The target is the UPF0235 protein DIC20_05190, from unclassified Candidatus Dependentiae, or possibly one domain of it: MFLIIDVKVMPQSGRQSFQLDKNGQLKCYLTSAPEKGKANQELIKFVAKILKIPQHHIELVSGQTTRLKKLKIFTKLTYEQFLKLVLELIIH

The starting binder is a nanobody, numbered sequentially along its chain: QVQLQQSGGGLVQAGGSLRLSCAASGRASSGLLYGWFRQAPGKEREFVGGIIVILGTTTYADSVRGRFTISRDDAKATVYLQMNSLKPEDTAVYYCATLGYPGPVNIPSNYEIWGQGTQVTVSS

A model of the two together, with the target as the first chain:
Amino acid sequence: MFLIIDVKVMPQSGRQSFQLDKNGQLKCYLTSAPEKGKANQELIKFVAKILKIPQHHIELVSGQTTRLKKLKIFTKLTYEQFLKLVLELIIH
Amino acid sequence: QVQLQQSGGGLVQAGGSLRLSCAASGRASSGLLYGWFRQAPGKEREFVGGIIVILGTTTYADSVRGRFTISRDDAKATVYLQMNSLKPEDTAVYYCATLGYPGPVNIPSNYEIWGQGTQVTVSS
Repeated sequence: MFLIIDVKVMPQSGRQSFQLDKNGQLKCYLTSAPEKGKANQELIKFVAKILKIPQHHIELVSGQTTRLKKLKIFTKLTYEQFLKLVLELIIH
Repeated sequence: QVQLQQSGGGLVQAGGSLRLSCAASGRASSGLLYGWFRQAPGKEREFVGGIIVILGTTTYADSVRGRFTISRDDAKATVYLQMNSLKPEDTAVYYCATLGYPGPVNIPSNYEIWGQGTQVTVSS
């Protein structure tokens, strides 16, 4: 089972975070410079940390050189569960 | 099987109000985004407004901002469009749609499941 996640990466931020904007775009703020796949490596590591999964369960399908990235994540999580984790929302 | 059941609508005088309902069932009840769109005769379908369920945030087209309000009843899995101060140019078939993952709220081609449409007619 896997999720396909479209995310816009915002590099050179002061901290790592996810945000879902009012237009429905999922954004990921990262601290690294935008060059040479550094943001890609940080994105994968950050997602793996949040989901508590191995990094090799996260595949960068497209967007190697652009800010709009497509990830394939091997997980049992639903989209809702994924979003609640990355957005740090409380499940009630 | 209909996953987004629309109701409400009809004929109303200019300045009047209507409330449209969009009741989700099946896979549509797990929608993360709900959008309202409208299509007048001879025109392309246009964005009216939308709601991002997990955040509760709403966004509206400029033409309806301040007059239309979107809300959701989570227990009933139903999204509402409250239309106030209606104008003849609001006359259209209104559609609700939903998407189960994040994406642009205002682009019709991104939505996976569509309601059947509800006619709204505003007479002058």

The site combines a helical face of the target (Tyr79, Glu80, Leu83 and Lys84, with Leu89 just beyond) and a turn between strands (Leu20 to Gly24). The binder meets it with Leu32 from CDR1, residues 52 to 59 from CDR2, and residues 101 to 105 from CDR3. All structures here, and all judgments of whether binding rises, falls or holds, are computed rather than measured. Each variant is built on, and compared with, the best design so far, called the working design.

The first variant, carrying Leu32 to Ile and Tyr101 to Leu, is predicted to underperform the working design. Originally, the binder's Leu32 rests on the target's Glu80 and Leu83, and its Tyr101 on the target's Tyr79. The variant has no reliable pose, so its contacts are unknown. Losing the ring against Tyr79 may hurt, but the swaps cannot be separated, and neither is kept.

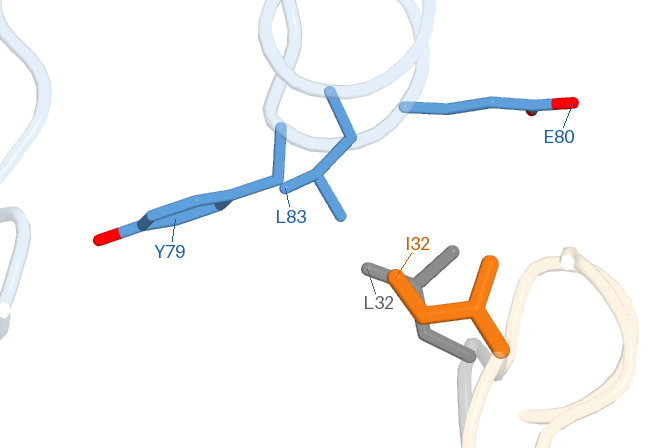
Leu32 to Ile, laid onto the earlier pose near Tyr79, Glu80 and Leu83, with the old side chain gray, the new one orange and target residues blue. The close-ups each come from a single predicted structure, whose polar contacts are dashed; the discussion ignores those that don't recur across predictions.

When Ile52 to Gln and Ile54 to Trp are applied in CDR2, predicted binding stays about the same. Ile52 lay against the target's Leu20 and Lys22, whereas Gln only grazes the turn. Ile54 touched Leu83, Lys84 and Leu89, whereas Trp keeps just Leu83. The pose shifts: the binder's Tyr101 reaches the target's Ile4 and Lys70, while Leu32 loses its packing and Gly103 its backbone hydrogen bond. Gains and losses seem to cancel, and the starting binder stays.

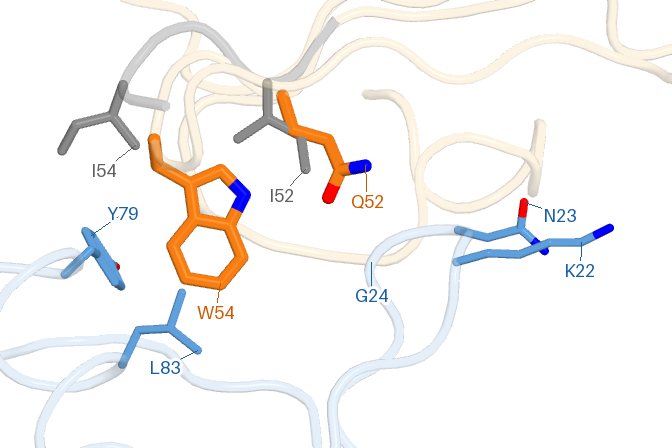
Ile52 to Gln and Ile54 to Trp near the target's Lys22, Asn23 and Leu83, with the old binder laid onto the new pose.

Following Ile52 to Arg and Gly100 to Asp, the binder is expected to bind far more weakly. No trustworthy pose emerges. Arg would put a positive charge beside the target's Leu20 and Lys22, where Ile offered nonpolar packing. Asp adds a charge where Gly100 only brushed Tyr79. Either could be costly, and both are dropped.

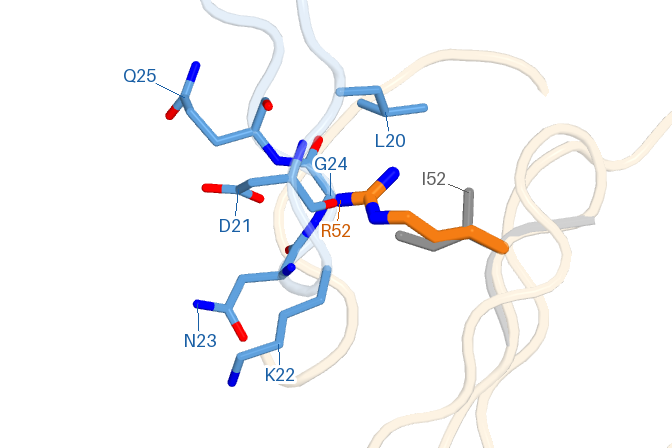
Ile52 to Arg, laid onto the earlier pose beside the target's Leu20, Lys22 and Gly24.

A variant with Leu32 to Ile and Tyr101 to Arg is predicted to outperform the working design. Ile32 still sits on the target's Glu80 and Leu83, and Arg101 on Tyr79. Only position 101 differs from the first variant, so Arg is favored over Leu there. Its flat, charged tip can pair well with an aromatic ring, though the unchanged partners do not establish that explanation. Both swaps enter the working design.

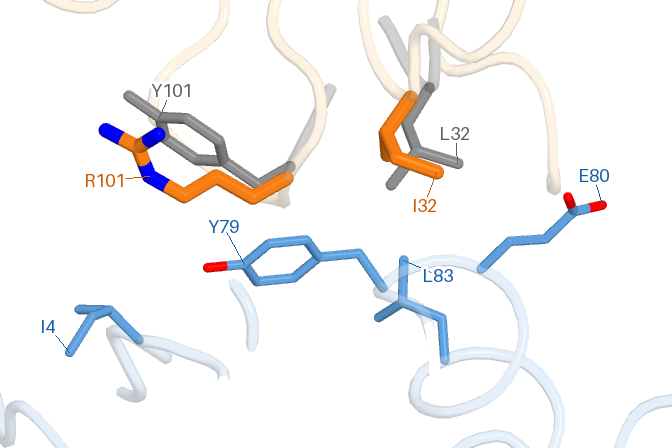
Leu32 to Ile and Tyr101 to Arg, with the target's Tyr79, Glu80 and Leu83.

With Arg101 to Glu and Gly103 to His, modelled binding weakens sharply. The variant cannot be placed reliably and is discarded. Glu reverses the charge beside the target's Tyr79. Gly103 made a backbone hydrogen bond with the target's Gly24, a close approach that may leave no room for a histidine ring.

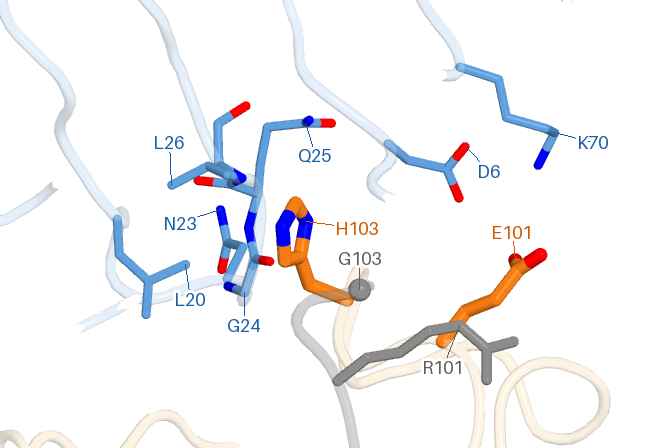
Arg101 to Glu and Gly103 to His, laid onto the earlier pose near the target's Asp6, Gly24 and Lys70.

After Thr59 to Gly and Gly103 to Val, predicted binding is much weaker. Again the pose is uncertain. Gly removes the hydroxyl from Thr59, which hydrogen-bonded to the backbone of the target's Lys22, and branched Val may crowd the pairing with Gly24. Neither swap carries forward.

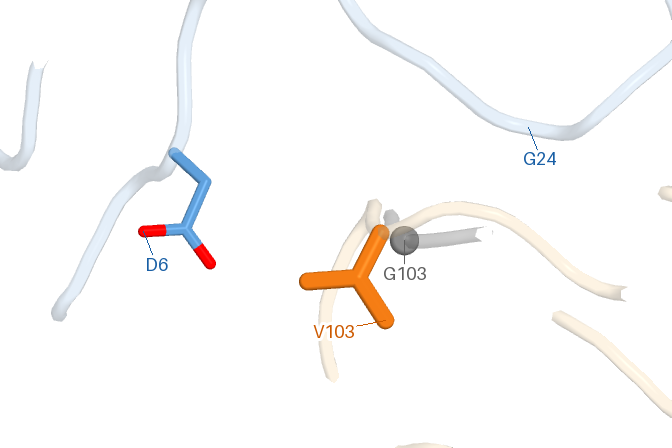
Gly103 to Val, with the target's Asp6 and Gly24.

The variant bearing Thr57 to Ser and Arg101 to Pro falls far short of the working design in predicted binding. It lacks a dependable pose and is set aside. Thr57 only skimmed the target's Lys22, so Pro is the likelier cause: it gives up the long side chain on Tyr79 and stiffens CDR3 just before Pro102.

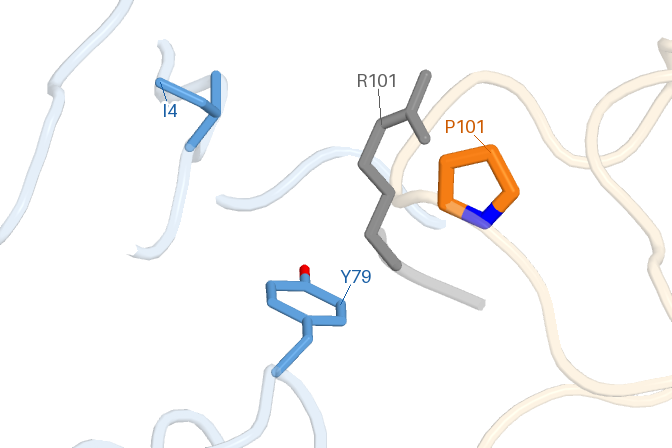
Arg101 to Pro, with the target's Ile4 and Tyr79.

When Ile54 to Thr and Val105 to Pro are applied, binding is expected to weaken greatly. No firm pose is found. Thr brings less nonpolar surface to the target's Leu83, Lys84 and Leu89. Val105 shared a backbone hydrogen bond with the target's Asn23, and proline, lacking an amide hydrogen, may disrupt that pairing. The working design stands.

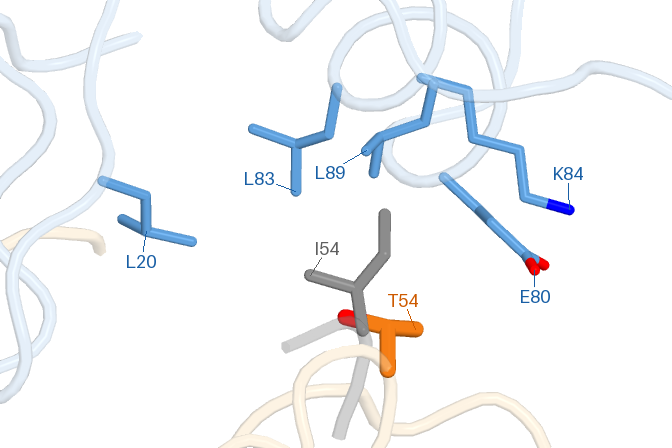
Ile54 to Thr, laid onto the earlier pose among the target's Leu83, Lys84 and Leu89.

Following Ile52 to Val and Val105 to Leu, the binder is predicted to bind more strongly. In the working design Ile52 touched only the target's Lys22, while the smaller Val reaches Leu20 too, and the binder's Thr57 now settles on Lys22. Leu105 retains both the backbone bond and the packing with Asn23. CDR2 seems to seat more closely, though the credit belongs to the pair. Both swaps are kept.

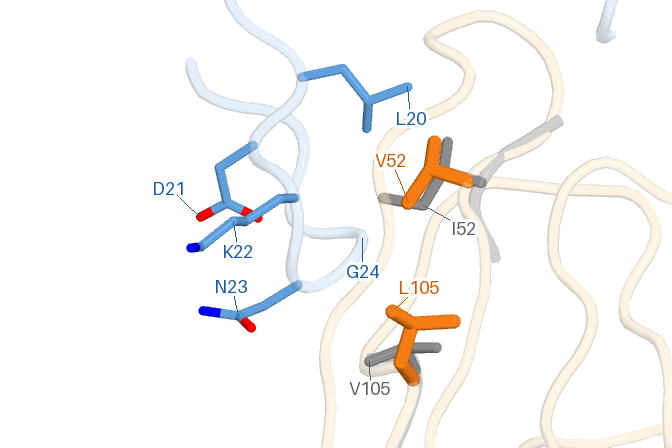
Ile52 to Val and Val105 to Leu, with the target's Leu20, Lys22 and Asn23.

Carrying Val52 to Ile and Arg101 to Lys, the next variant is predicted to bind less well than the working design. Ile52 loses the target's Leu20, and Thr57 slips off Lys22, undoing the contacts just gained. Lys101 still lies on Tyr79 and keeps the charge, but lacks arginine's flat tip. Both may contribute, so Val52 and Arg101 remain.

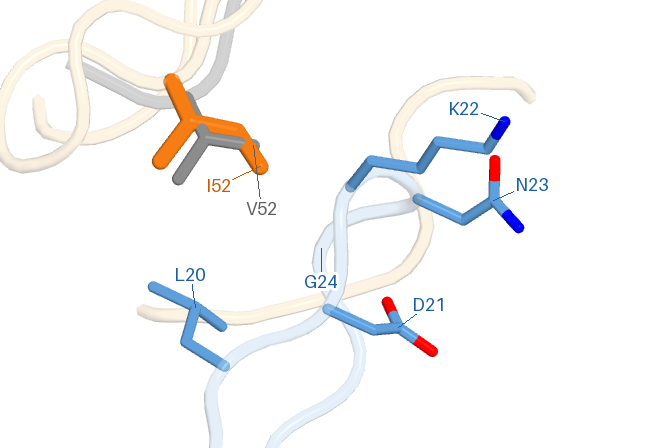
Val52 to Ile, with the target's Leu20 and Lys22.

Once Ile32 to Met and Leu105 to Tyr are made, computed binding drops steeply. The pose is unresolved, and the variant is dropped. Flexible Met may fit the target's Glu80 and Leu83 less snugly than Ile, and Tyr may be too bulky where Leu105 meets Asn23.

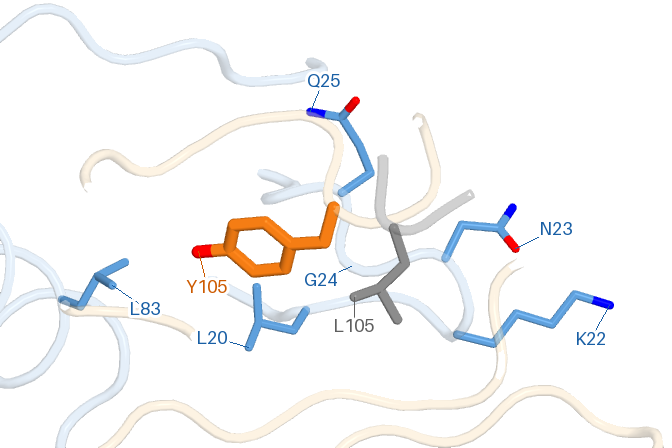
Leu105 to Tyr, with the target's Lys22, Asn23 and Gly24.

After Gly103 to Ala and Leu105 to Phe, the binder is expected to bind far more weakly. Both backbone bonds to the target's turn survive, and Phe touches Gly24 as well as Asn23. The binder's Arg101 even gains a salt bridge with the target's Asp6, while Ile54 and Leu55 pick up contacts. However, Val52 and Thr57 both leave Lys22, which may matter more than the gains. The pair is not kept.

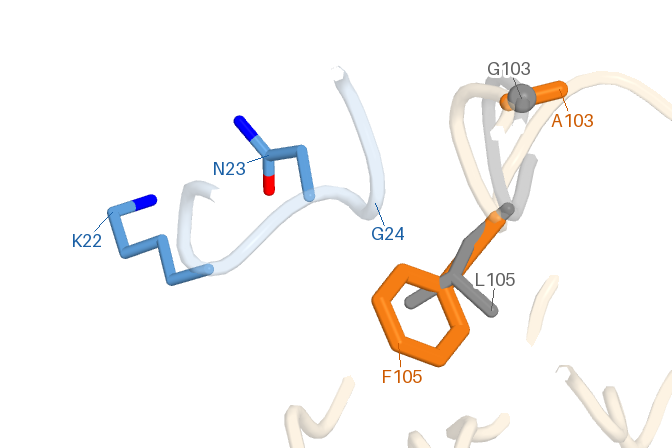
Gly103 to Ala and Leu105 to Phe, with the target's Lys22, Asn23 and Gly24.

A variant with Leu33 to Ala and Arg101 to Phe trails the working design badly in predicted binding. It gives no credible pose and is discarded. Leu33 hardly touched the target's Gly24, but it may support the binder's own loops. Phe offers Tyr79 a ring while giving up the charge, and either change could be responsible.

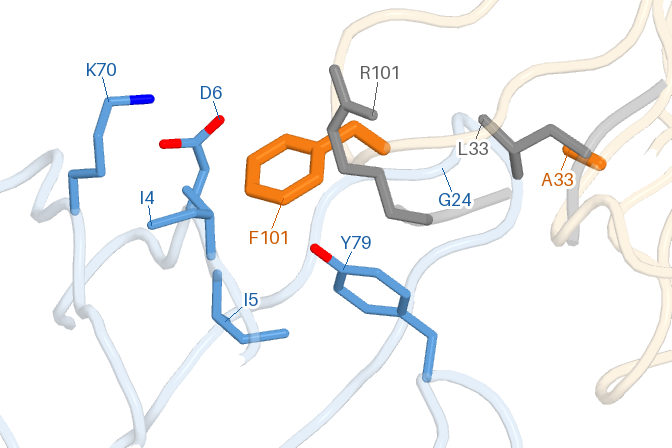
Leu33 to Ala and Arg101 to Phe, laid onto the earlier pose near the target's Ile4, Gly24 and Tyr79.

When Leu55 to Arg and Arg101 to Met are applied, modelled binding falls heavily. With no reliable pose, the causes are conjectural. Arg55 would press a charge onto the target's nonpolar Leu20, where Leu55 packed, and Met101 offers Tyr79 length without charge. Neither is retained.

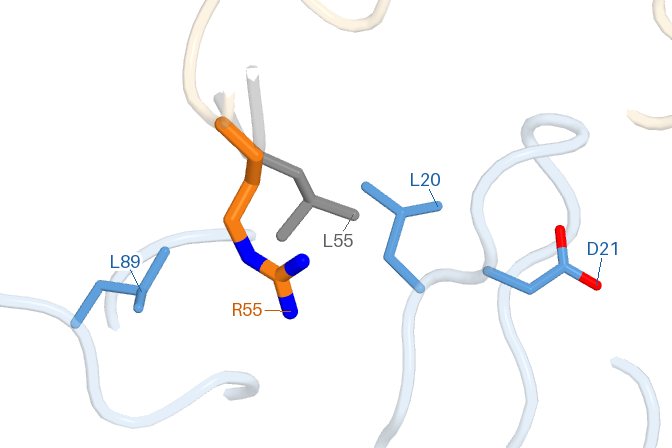
Leu55 to Arg, laid onto the earlier pose near the target's Leu20 and Leu89.

Following Gly100 to Phe and Arg101 to Tyr, predicted binding is weaker. Phe100 merely grazes the target's Tyr79, as Gly did, and Tyr101 packs there in place of Arg. The binder's Leu33 gains contact with Gly24, and Thr59 a hydrogen bond to Asn23. The contacts do not explain the decline, and the working design is unchanged.

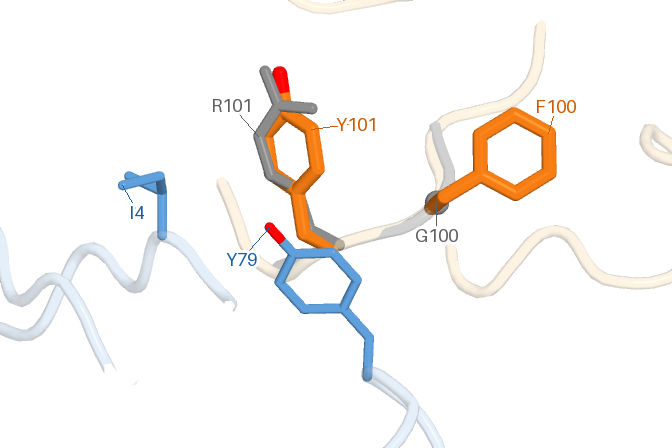
Gly100 to Phe and Arg101 to Tyr, with the target's Ile4 and Tyr79.

The variant carrying Leu55 to Met and Gly103 to Ala is predicted to surpass the working design. Met55 stays on the target's Leu20, and Ala103 preserves the backbone bond with Gly24. The binder's Pro102 now also reaches Leu20, and Thr59 hydrogen-bonds to Asn23. A methyl group apparently fits at 103, which points to Phe105 as the trouble in the earlier Ala103 variant. Both swaps carry forward, though neither can be credited alone.

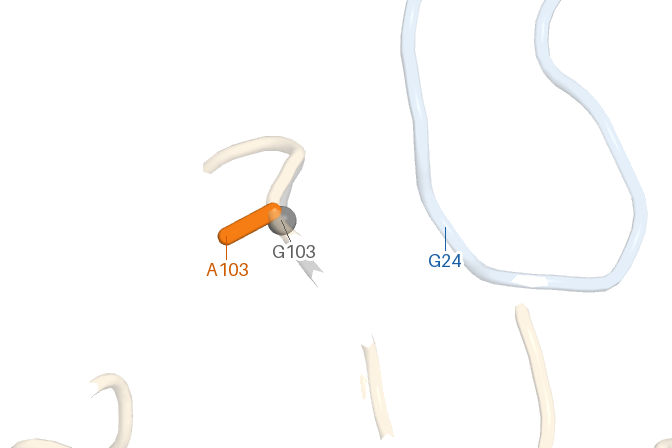
Gly103 to Ala, with the target's Gly24.

With Ile32 to Leu and Ile54 to Leu, computed binding is essentially unchanged. Leu32 keeps the target's Leu83 but loses Glu80. Leu54 keeps Lys84 and trades Leu89 for Leu83, while Thr59 loses its bond to Asn23. These similar side chains seem to cover the helix about equally well, and the working design stays.

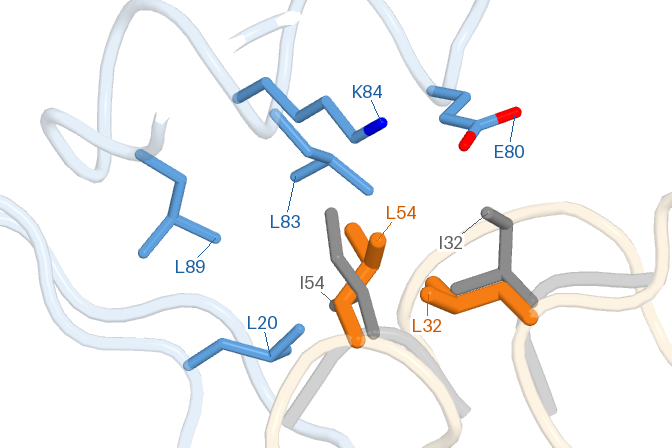
Ile32 to Leu and Ile54 to Leu, with the target's Glu80, Leu83, Lys84 and Leu89.

The best design overall combines Ile32, Val52, Met55, Arg101, Ala103 and Leu105, and is predicted to bind far better than the start, with a confidently modelled interface: QVQLQQSGGGLVQAGGSLRLSCAASGRASSGILYGWFRQAPGKEREFVGGIVVIMGTTTYADSVRGRFTISRDDAKATVYLQMNSLKPEDTAVYYCATLGRPAPLNIPSNYEIWGQGTQVTVSS

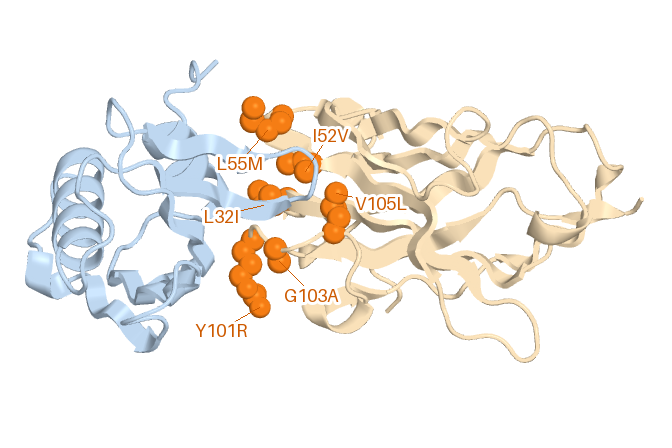
The final complex, with the target pale blue, the binder pale orange and side chains that differ from the start as orange spheres.

Against this target, the predictions favor aliphatic packing around a turn held by backbone hydrogen bonds. On the helical face, they favor Ile or Leu at binder positions 32 and 54, and Arg101 on the target's Tyr79. Around the target's Leu20 and Lys22, they favor compact Val52 and nonpolar Met55, with Thr57 packing and Thr59 hydrogen-bonding. In CDR3, Pro102 covers the target's Leu20, Leu26 and Leu83, while a small residue at 103 and Leu at 105 pair with the backbone of Gly24 and Asn23.

The predictions disfavor variants with Arg at 52 or 55, anything larger than Ala at 103, proline or an aromatic ring at 105, or a replacement for Arg101. Because every swap came with a partner, these are warnings drawn from pairs, and the effect of any single residue remains an inference.